The nanobody described here covered a surface formed by helices, strands and a loop on a type II toxin-antitoxin system HicB family antitoxin from a candidate division KSB1 bacterium. Acidic, polar and hydrophobic residues all lay within this patch.

Target sequence: MNKTQAGFIVLTVIFKFEDDVWTAECKELGTATFGDTIQEAERDIQEAILLHLNTLEQVGERERFFREHDIEIYPTKPQMMHIDLPFDPGILVSQRIEPVNQLVCA

Starting nanobody (VHH): QVQLVESGGGLVQAGGSLKVSCAASGRGFRYYILAWFRQAPGKEREFVSGIWRDGSAKYADSVKGRFTISRDNTKNTVSLQMDSLKPEDTAVYYCAAAKASTGGFYLEKAYDYWGQGTQVTVSS

Computed backbone of the complex, before any changes:
Amino acid sequence: MNKTQAGFIVLTVIFKFEDDVWTAECKELGTATFGDTIQEAERDIQEAILLHLNTLEQVGERERFFREHDIEIYPTKPQMMHIDLPFDPGILVSQRIEPVNQLVCA
Amino acid sequence: QVQLVESGGGLVQAGGSLKVSCAASGRGFRYYILAWFRQAPGKEREFVSGIWRDGSAKYADSVKGRFTISRDNTKNTVSLQMDSLKPEDTAVYYCAAAKASTGGFYLEKAYDYWGQGTQVTVSS
């Protein structure tokens, strides 16, 4: 009856150097982390994103969270999204397309 | 990375109050999500309370209205004020820290660093 297929969400990660650490925040998910280097922050935010998504799915809260935060699941891999760059030159922005499982009624 | 050490546990009569504290060492304390878990004898460890970078807090239903979590980023401490204590609150209380997580904050796997625990005993 139920089966899963790949869906896609678009995520925006903002990196800043502040208070002697690199912070990374995923705007759509609200997850954030920090590291001593930008490479550490990038690795750790990717892990935090996956943990966040997997946990939401495991506890059955993903659909509510996506609805409340206006996160759309695309059925096919979307084209590169346009991102408004902030005026602050101390901010680095990265966009990523993350696959997610989507339940489909047969 | 961070090291966590709890203190303030003890014996208290039902209806009493107790405050447990957790001292953190290491960089970046203000960016951690901090939480208290507890484990009663023969039970699984369970979420008690958590506090985020912006100071917002969440509580397990069983302690809501009786317990208050707070953090002091100047002293690198997180504390749990426990009022109206019941015998059911008897447990080892653990301090935990995570760099990130909002969706599964009540799950142990969301937390990267743990203290050794402090015993709280509530007599009837």

All structures and effects on binding came from computational prediction, and none was measured. Residues are numbered sequentially along each chain, without an antibody numbering scheme. Each design was made from the best one so far, called the baseline, and every substitution was in the binder.

The first design carried G103F in CDR3. The starting nanobody could not be placed reliably on the target, so Gly103 had no assignable partners. With this substitution, the binder was predicted to bind far better, and the design became the baseline. Phe103 lay against the target's His52, Leu56, Glu61 and Phe65, and its backbone hydrogen-bonded to His52. The ring probably anchored the loop by burying nonpolar surface that glycine could not cover.

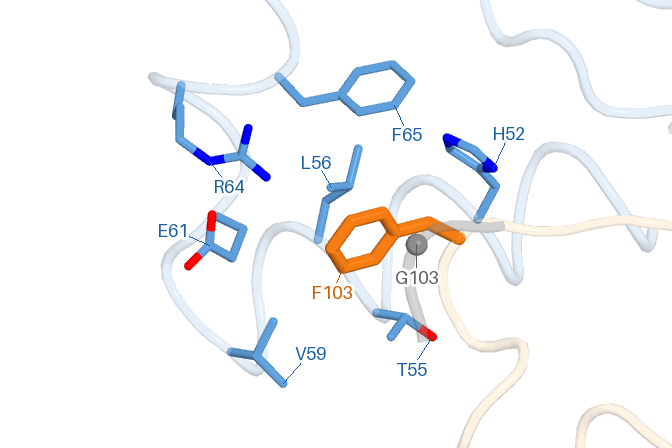
G103F is shown with the old residue in gray, the new side chain in orange and target residues, including His52, Leu56, Glu61 and Phe65, in blue. The close-ups each come from a single predicted structure, whose polar contacts are dashed; the description keeps to bonds found in a majority of the models.

K99N and A100D came together in CDR3. Lys99 had formed salt bridges with the target's Glu40 and Asp44, hydrogen-bonded to Thr33 and the Phe34 backbone, and rested on Phe34. Ala100 had only grazed the target's Ala32, Thr33 and Ala48. Introducing the pair gave far looser predicted binding, and it was dropped. No dependable binding mode remained. Removing a positive charge and adding a negative one near acidic residues was a likely cause, though the two effects could not be separated.

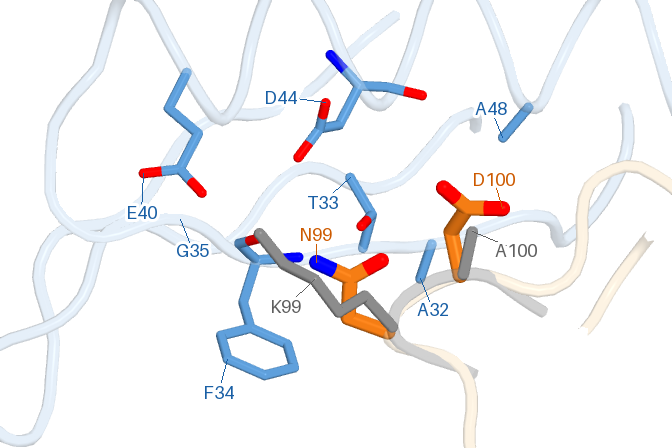
K99N and A100D are laid onto the earlier design's pose, near target Thr33, Phe34, Glu40 and Asp44.

A100F enlarged the alanine that sat lightly against the target's Ala32, Thr33 and Ala48. Against the target, this form was predicted to perform worse than the baseline, and it was not kept. Phe100 reached the target's Thr33, Glu47, Ala48 and Leu51, while the binder's Thr102 left target His52. A rigid ring may have fitted here only by distorting the loop.

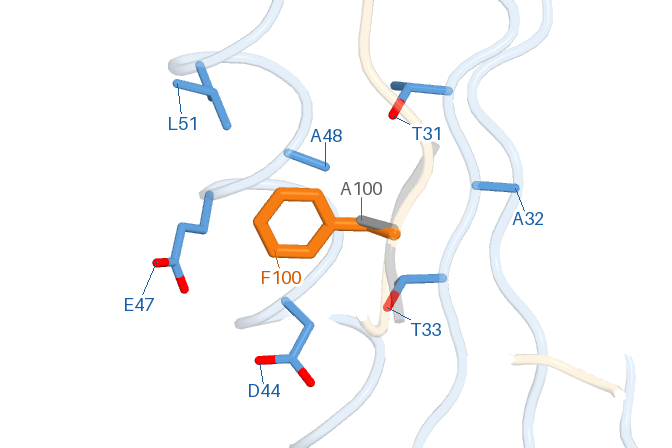
A100F is shown with target Thr33, Glu47, Ala48 and Leu51.

K99Y replaced the lysine that paired with the target's Glu40 and Asp44. It seemed to diminish predicted affinity greatly, so Lys99 stayed. The nanobody no longer settled into a credible position. Tyrosine cannot form salt bridges, which suggested that this site depended on a positive charge.

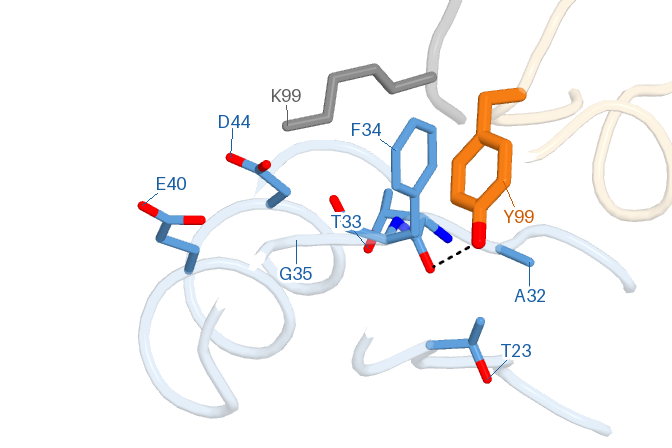
K99Y is shown with target Phe34, Glu40 and Asp44.

S101G removed a CDR3 hydroxyl that hydrogen-bonded to the backbone of the target's Gly30 and Ala32. The serine's own backbone had bonded to target Thr31 and the Ala32 backbone. The variant bound worse in the prediction and was set aside. Gly101 kept only the bond to Thr31. Elsewhere, binder Thr102 lost target His52, and binder Arg27 gained a hydrogen bond to the backbone of target Asp20. Glycine's flexibility may have loosened the main-chain pairing with the target's strand.

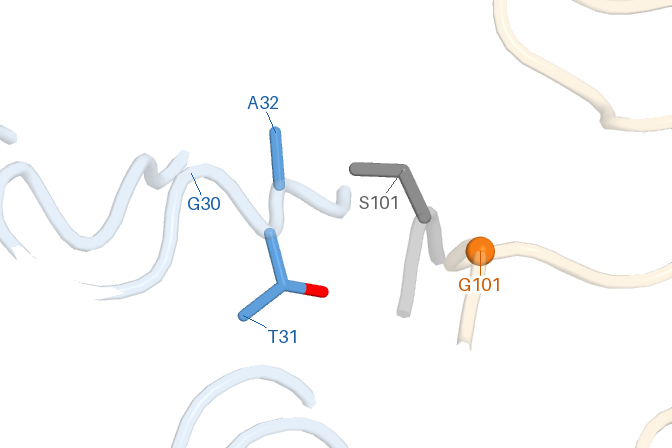
S101G is shown beside target Gly30, Thr31 and Ala32.

G104A added a methyl group to a CDR3 residue that had just brushed the target's Thr55. Once it was made, the binder was expected to bind better, and Ala104 joined the baseline. It nestled against the target's Leu51 and Thr55. Binder Thr102 gained contact with target Thr31, while binder Ser101 lost its backbone bond to that residue. The methyl probably filled a small space on the helix and may also have stiffened the loop.

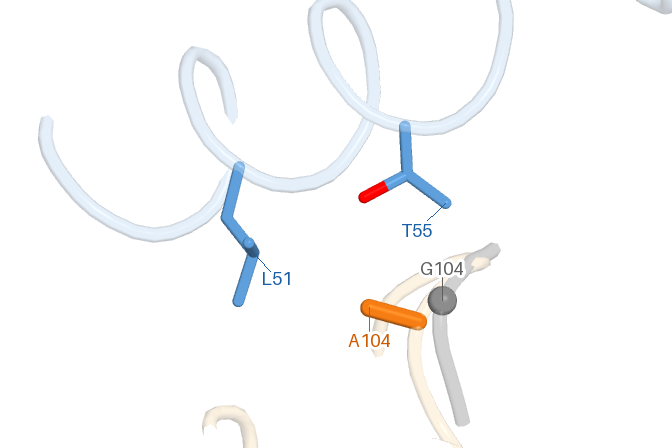
G104A is shown beside target Leu51 and Thr55.

A100F was tried on this new baseline, where Ala100 still made only faint contact with the target's Ala32, Thr33 and Ala48. What followed was far looser computed binding, and alanine was retained. The ring again met the target's Thr33, Glu47, Ala48 and Leu51. Binder Ser101 lost its side-chain bond to target Ala32, and binder Thr102 came off target Thr31 and Ala48. New contacts, including binder Lys109 with target Gln58, apparently could not offset the crowding.

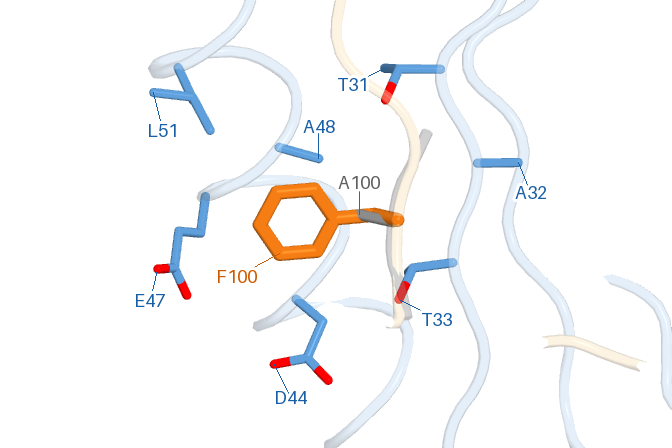
A100F is shown among target Ala32, Thr33, Glu47, Ala48 and Leu51.

The next design combined Y31R in CDR1 with S101D. Tyr31 had hydrogen-bonded to the target's Asp19 and lain against Asp19, Val21, Thr23 and Phe34. Ser101 had bonded to the backbone of target Ala32 through both its side chain and its main chain. This form outperformed the baseline in the prediction, and both substitutions were carried forward.

Arg31 formed a salt bridge with target Asp19, bonded to the Glu18 backbone and stayed against Val21 and Phe34. Asp101 kept only the main-chain pairing with Ala32, and binder Lys99 lost its backbone bond to target Thr33. The new charge pair may have helped, but neither substitution was made alone, so neither could be given the credit.

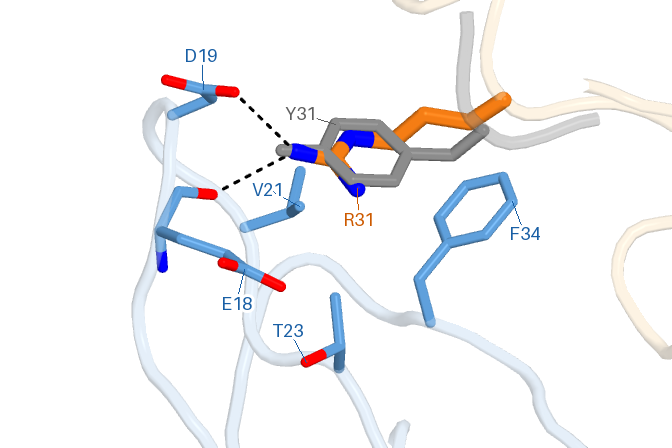
Y31R is shown with target Glu18, Asp19, Val21 and Phe34.

F103S and A104V were made together. Phe103 had covered the target's His52, Thr55, Leu56 and Glu61, and Ala104 had touched Leu51 and Thr55. The pair appeared to cut modelled affinity sharply and was discarded. Ser103 offered only a hydrogen bond to His52, while Val104 kept alanine's partners. Binder Arg30 lost a salt bridge to target Asp19, and binder Thr102 lost some packing. Removal of the ring was a plausible cause, although valine's extra bulk could also have contributed.

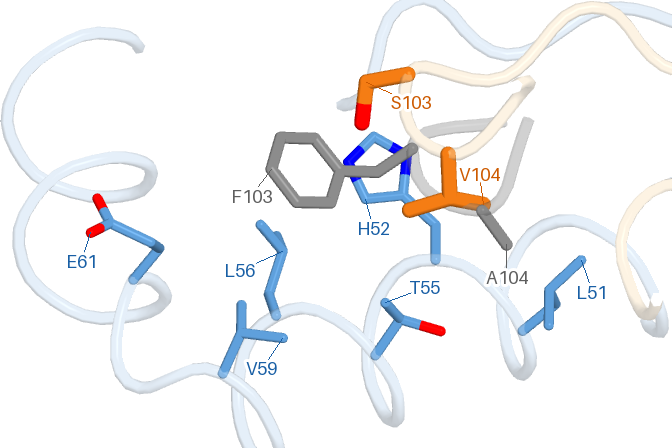
F103S and A104V are shown with target Leu51, His52, Thr55 and Leu56.

K99R was paired with Y106F, also in CDR3. Lys99 had engaged the target's Phe34, Glu40 and Asp44, and Tyr106 had leaned on target Thr55. The variant was predicted to bind better and became the baseline. Arg99 preserved the salt bridges and the packing against Phe34, though not the hydrogen bond to its backbone. Phe106 touched target Val59 as well as Thr55. Arginine's broad charged group may have suited the acidic pair, and a ring without a hydroxyl may have suited the valine, but their shares were unresolved.

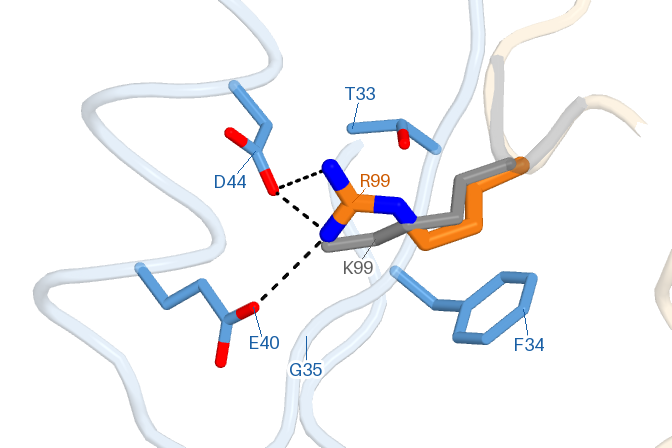
K99R is shown with target Phe34, Glu40 and Asp44.

A100F was then made next to Arg99, replacing an alanine that still skimmed the target's Ala32, Thr33 and Ala48. With it in place, the binder was computed to bind far worse, and the baseline stood. Phe100 pressed on the target's Thr33, Ala48 and Leu51, and binder Thr102 lost target Thr31, Ala48 and His52. The space again seemed poorly shaped for a ring.

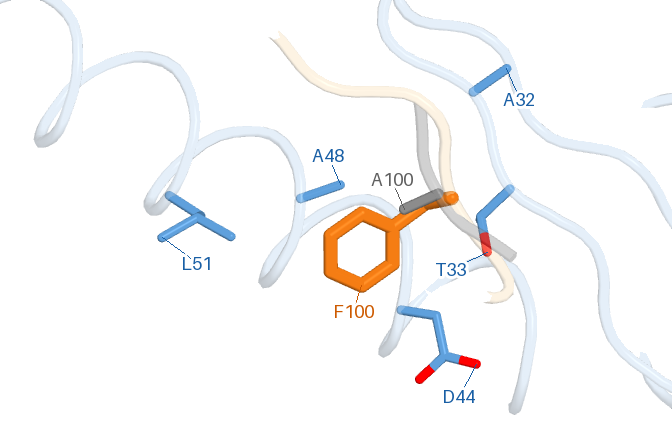
A100F is shown near target Thr33, Ala48 and Leu51.

F103Q put a polar side chain in place of the ring spanning the target's His52, Thr55, Leu56, Val59 and Glu61. Introducing it led to much looser predicted binding, so Phe103 remained. Gln103 held the backbone bond to His52 and touched His52 and Leu56, but missed the others. Because that hydrogen bond survived, phenylalanine's value probably lay in its broad hydrophobic face.

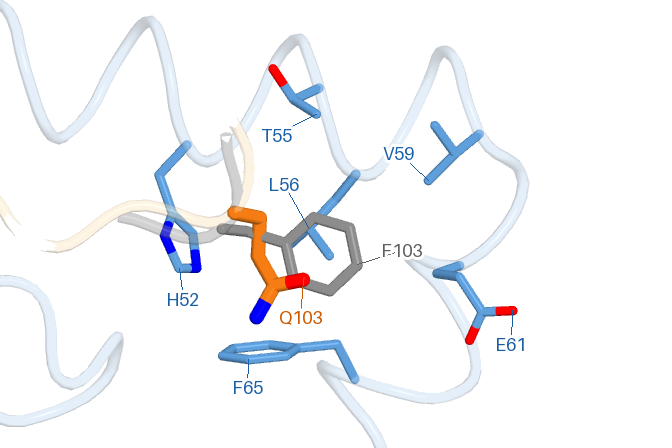
F103Q is shown with target His52, Thr55, Leu56, Val59 and Glu61.

G28N altered a CDR1 glycine that had no consistent contact with the target. This form performed on a par with the baseline in the prediction and was not adopted. Asn28 reached the target's Phe34, but a small polar group against that ring apparently added little.

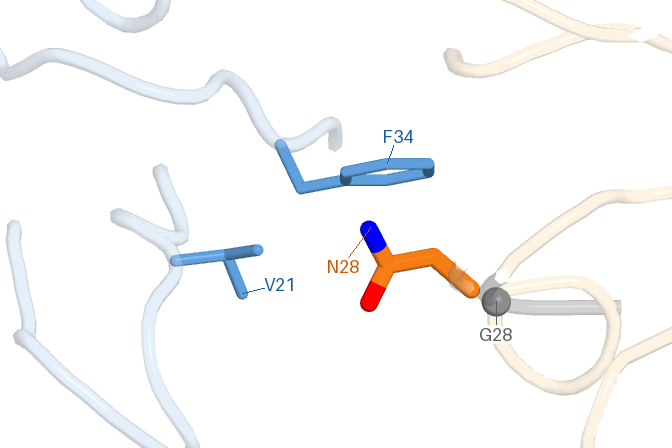
G28N is shown near target Val21 and Phe34.

A100M placed a long, flexible side chain where alanine had scarcely met the target's Ala32, Thr33 and Ala48. It seemed to leave predicted affinity about intact, and the baseline was unchanged. Met100 rested on Ala48, and binder Arg99 gained a hydrogen bond to the backbone of target Phe34. Binder Thr102 lost target Thr31, Ala48 and His52 here too, so that loss alone could not explain the phenylalanine results. Methionine may have adapted to a space that a ring could not.

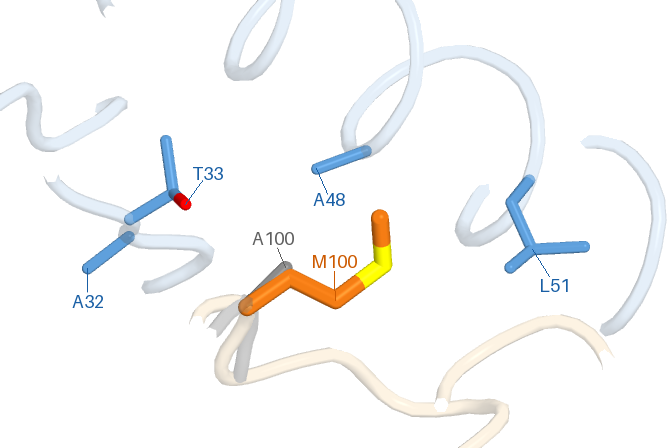
A100M is shown with target Ala32, Thr33, Ala48 and Leu51.

R31L exchanged the arginine that formed a salt bridge with the target's Asp19 and lay against Val21 and Phe34. The variant was expected to bind about as well, and Arg31 was kept. Leu31 gave up the salt bridge but retained the hydrophobic partners. This suggested that the charge was dispensable as long as Val21 and Phe34 stayed covered.

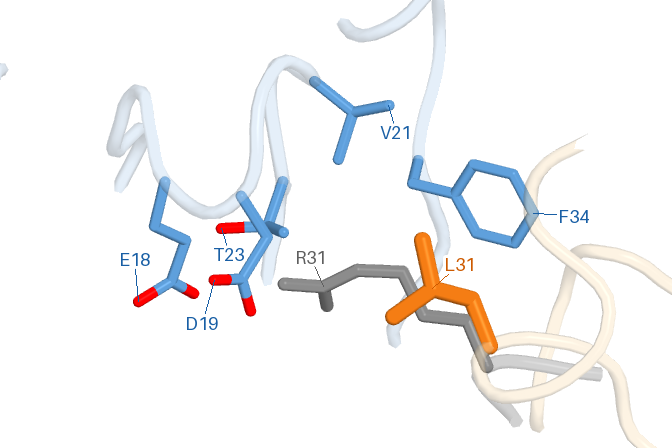
R31L is shown with target Asp19, Val21 and Phe34.

R99Y replaced the arginine that rested on the target's Phe34 and paired with Glu40 and Asp44. When it was made, the binder was predicted to bind far worse, and the design was rejected. As with K99Y, no trustworthy placement emerged. An aromatic side chain apparently could not stand in for the charge.

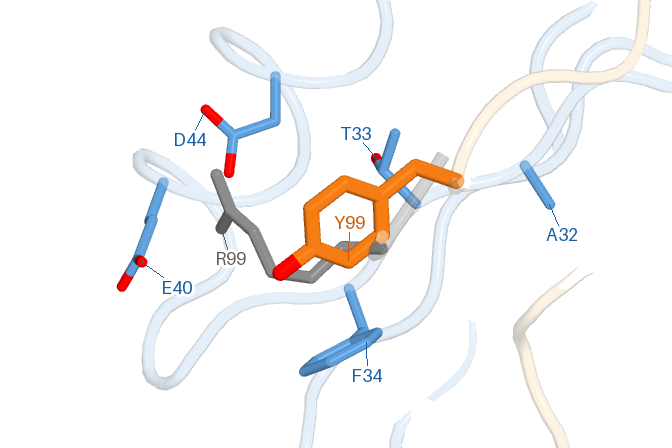
R99Y is shown near target Phe34, Glu40 and Asp44.

G28N and A100F were combined, changing a glycine with no stable partner and an alanine in slight contact with the target's Ala32, Thr33 and Ala48. Introducing both gave looser modelled binding, and neither was kept. Asn28 touched target Phe34, and Phe100 met target Thr33, Asp44, Glu47 and Ala48, while binder Thr102 again lost its packing. Since G28N alone had been neutral and A100F alone unfavorable, the ring was the likelier cause.

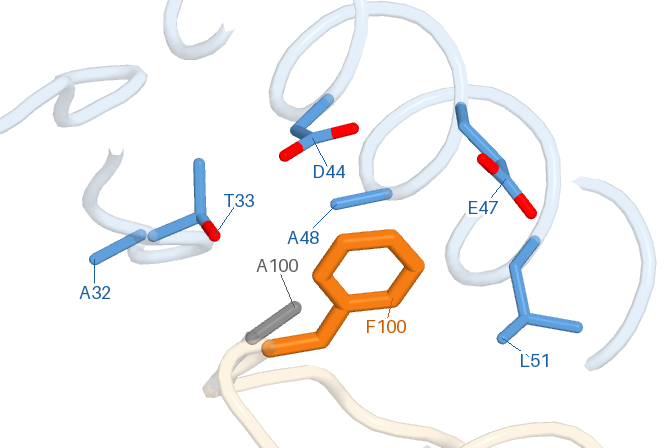
A100F is shown with target Thr33, Asp44, Glu47 and Ala48.

R99P put proline in place of the arginine that engaged the target's Phe34, Glu40 and Asp44. Against the target, this form was computed to perform far worse than the baseline, and Arg99 stayed. Pro99 still touched Phe34 and made a backbone hydrogen bond to target Thr33, but the salt bridges were gone. Their loss was the probable cause, perhaps compounded by proline's constraint on the backbone.

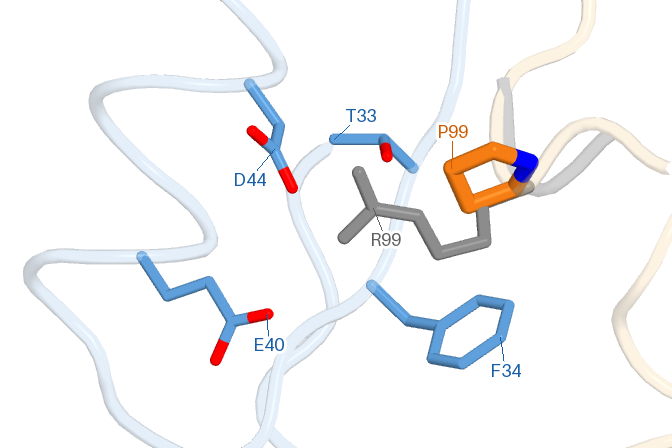
R99P is shown with target Thr33, Phe34, Glu40 and Asp44.

The best design overall carried Y31R, K99R, S101D, G103F, G104A and Y106F. It was predicted to bind far better than the starting nanobody, and its interface was modelled with confidence.

Final sequence: QVQLVESGGGLVQAGGSLKVSCAASGRGFRRYILAWFRQAPGKEREFVSGIWRDGSAKYADSVKGRFTISRDNTKNTVSLQMDSLKPEDTAVYYCAAARADTFAFFLEKAYDYWGQGTQVTVSS

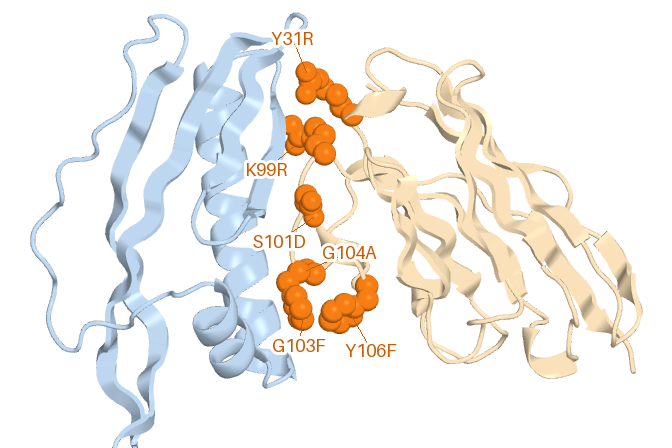
The whole final complex is shown with the target in pale blue, the binder in pale orange and the side chains that differ from the start as orange spheres.

Taken together, the predictions favored a binder anchored through CDR3, with a positive side chain at position 99 facing the target's Glu40 and Asp44, and a large hydrophobic ring at 103 over the target's His52, Leu56 and Val59. Alanine at 104 extended the nonpolar contact to target Leu51 and Thr55. Phenylalanine at 106, tested only alongside Arg99, lay on target Thr55 and Val59. Position 101 did best with residues that kept the backbone paired with target Ala32, as serine and aspartate did. In CDR1, arginine and leucine served about equally at 31, covering target Val21 and Phe34. The predictions argued against uncharged residues at 99, glycine or polar residues at 103, glycine at 101, and phenylalanine at 100, where alanine sufficed and methionine was tolerated.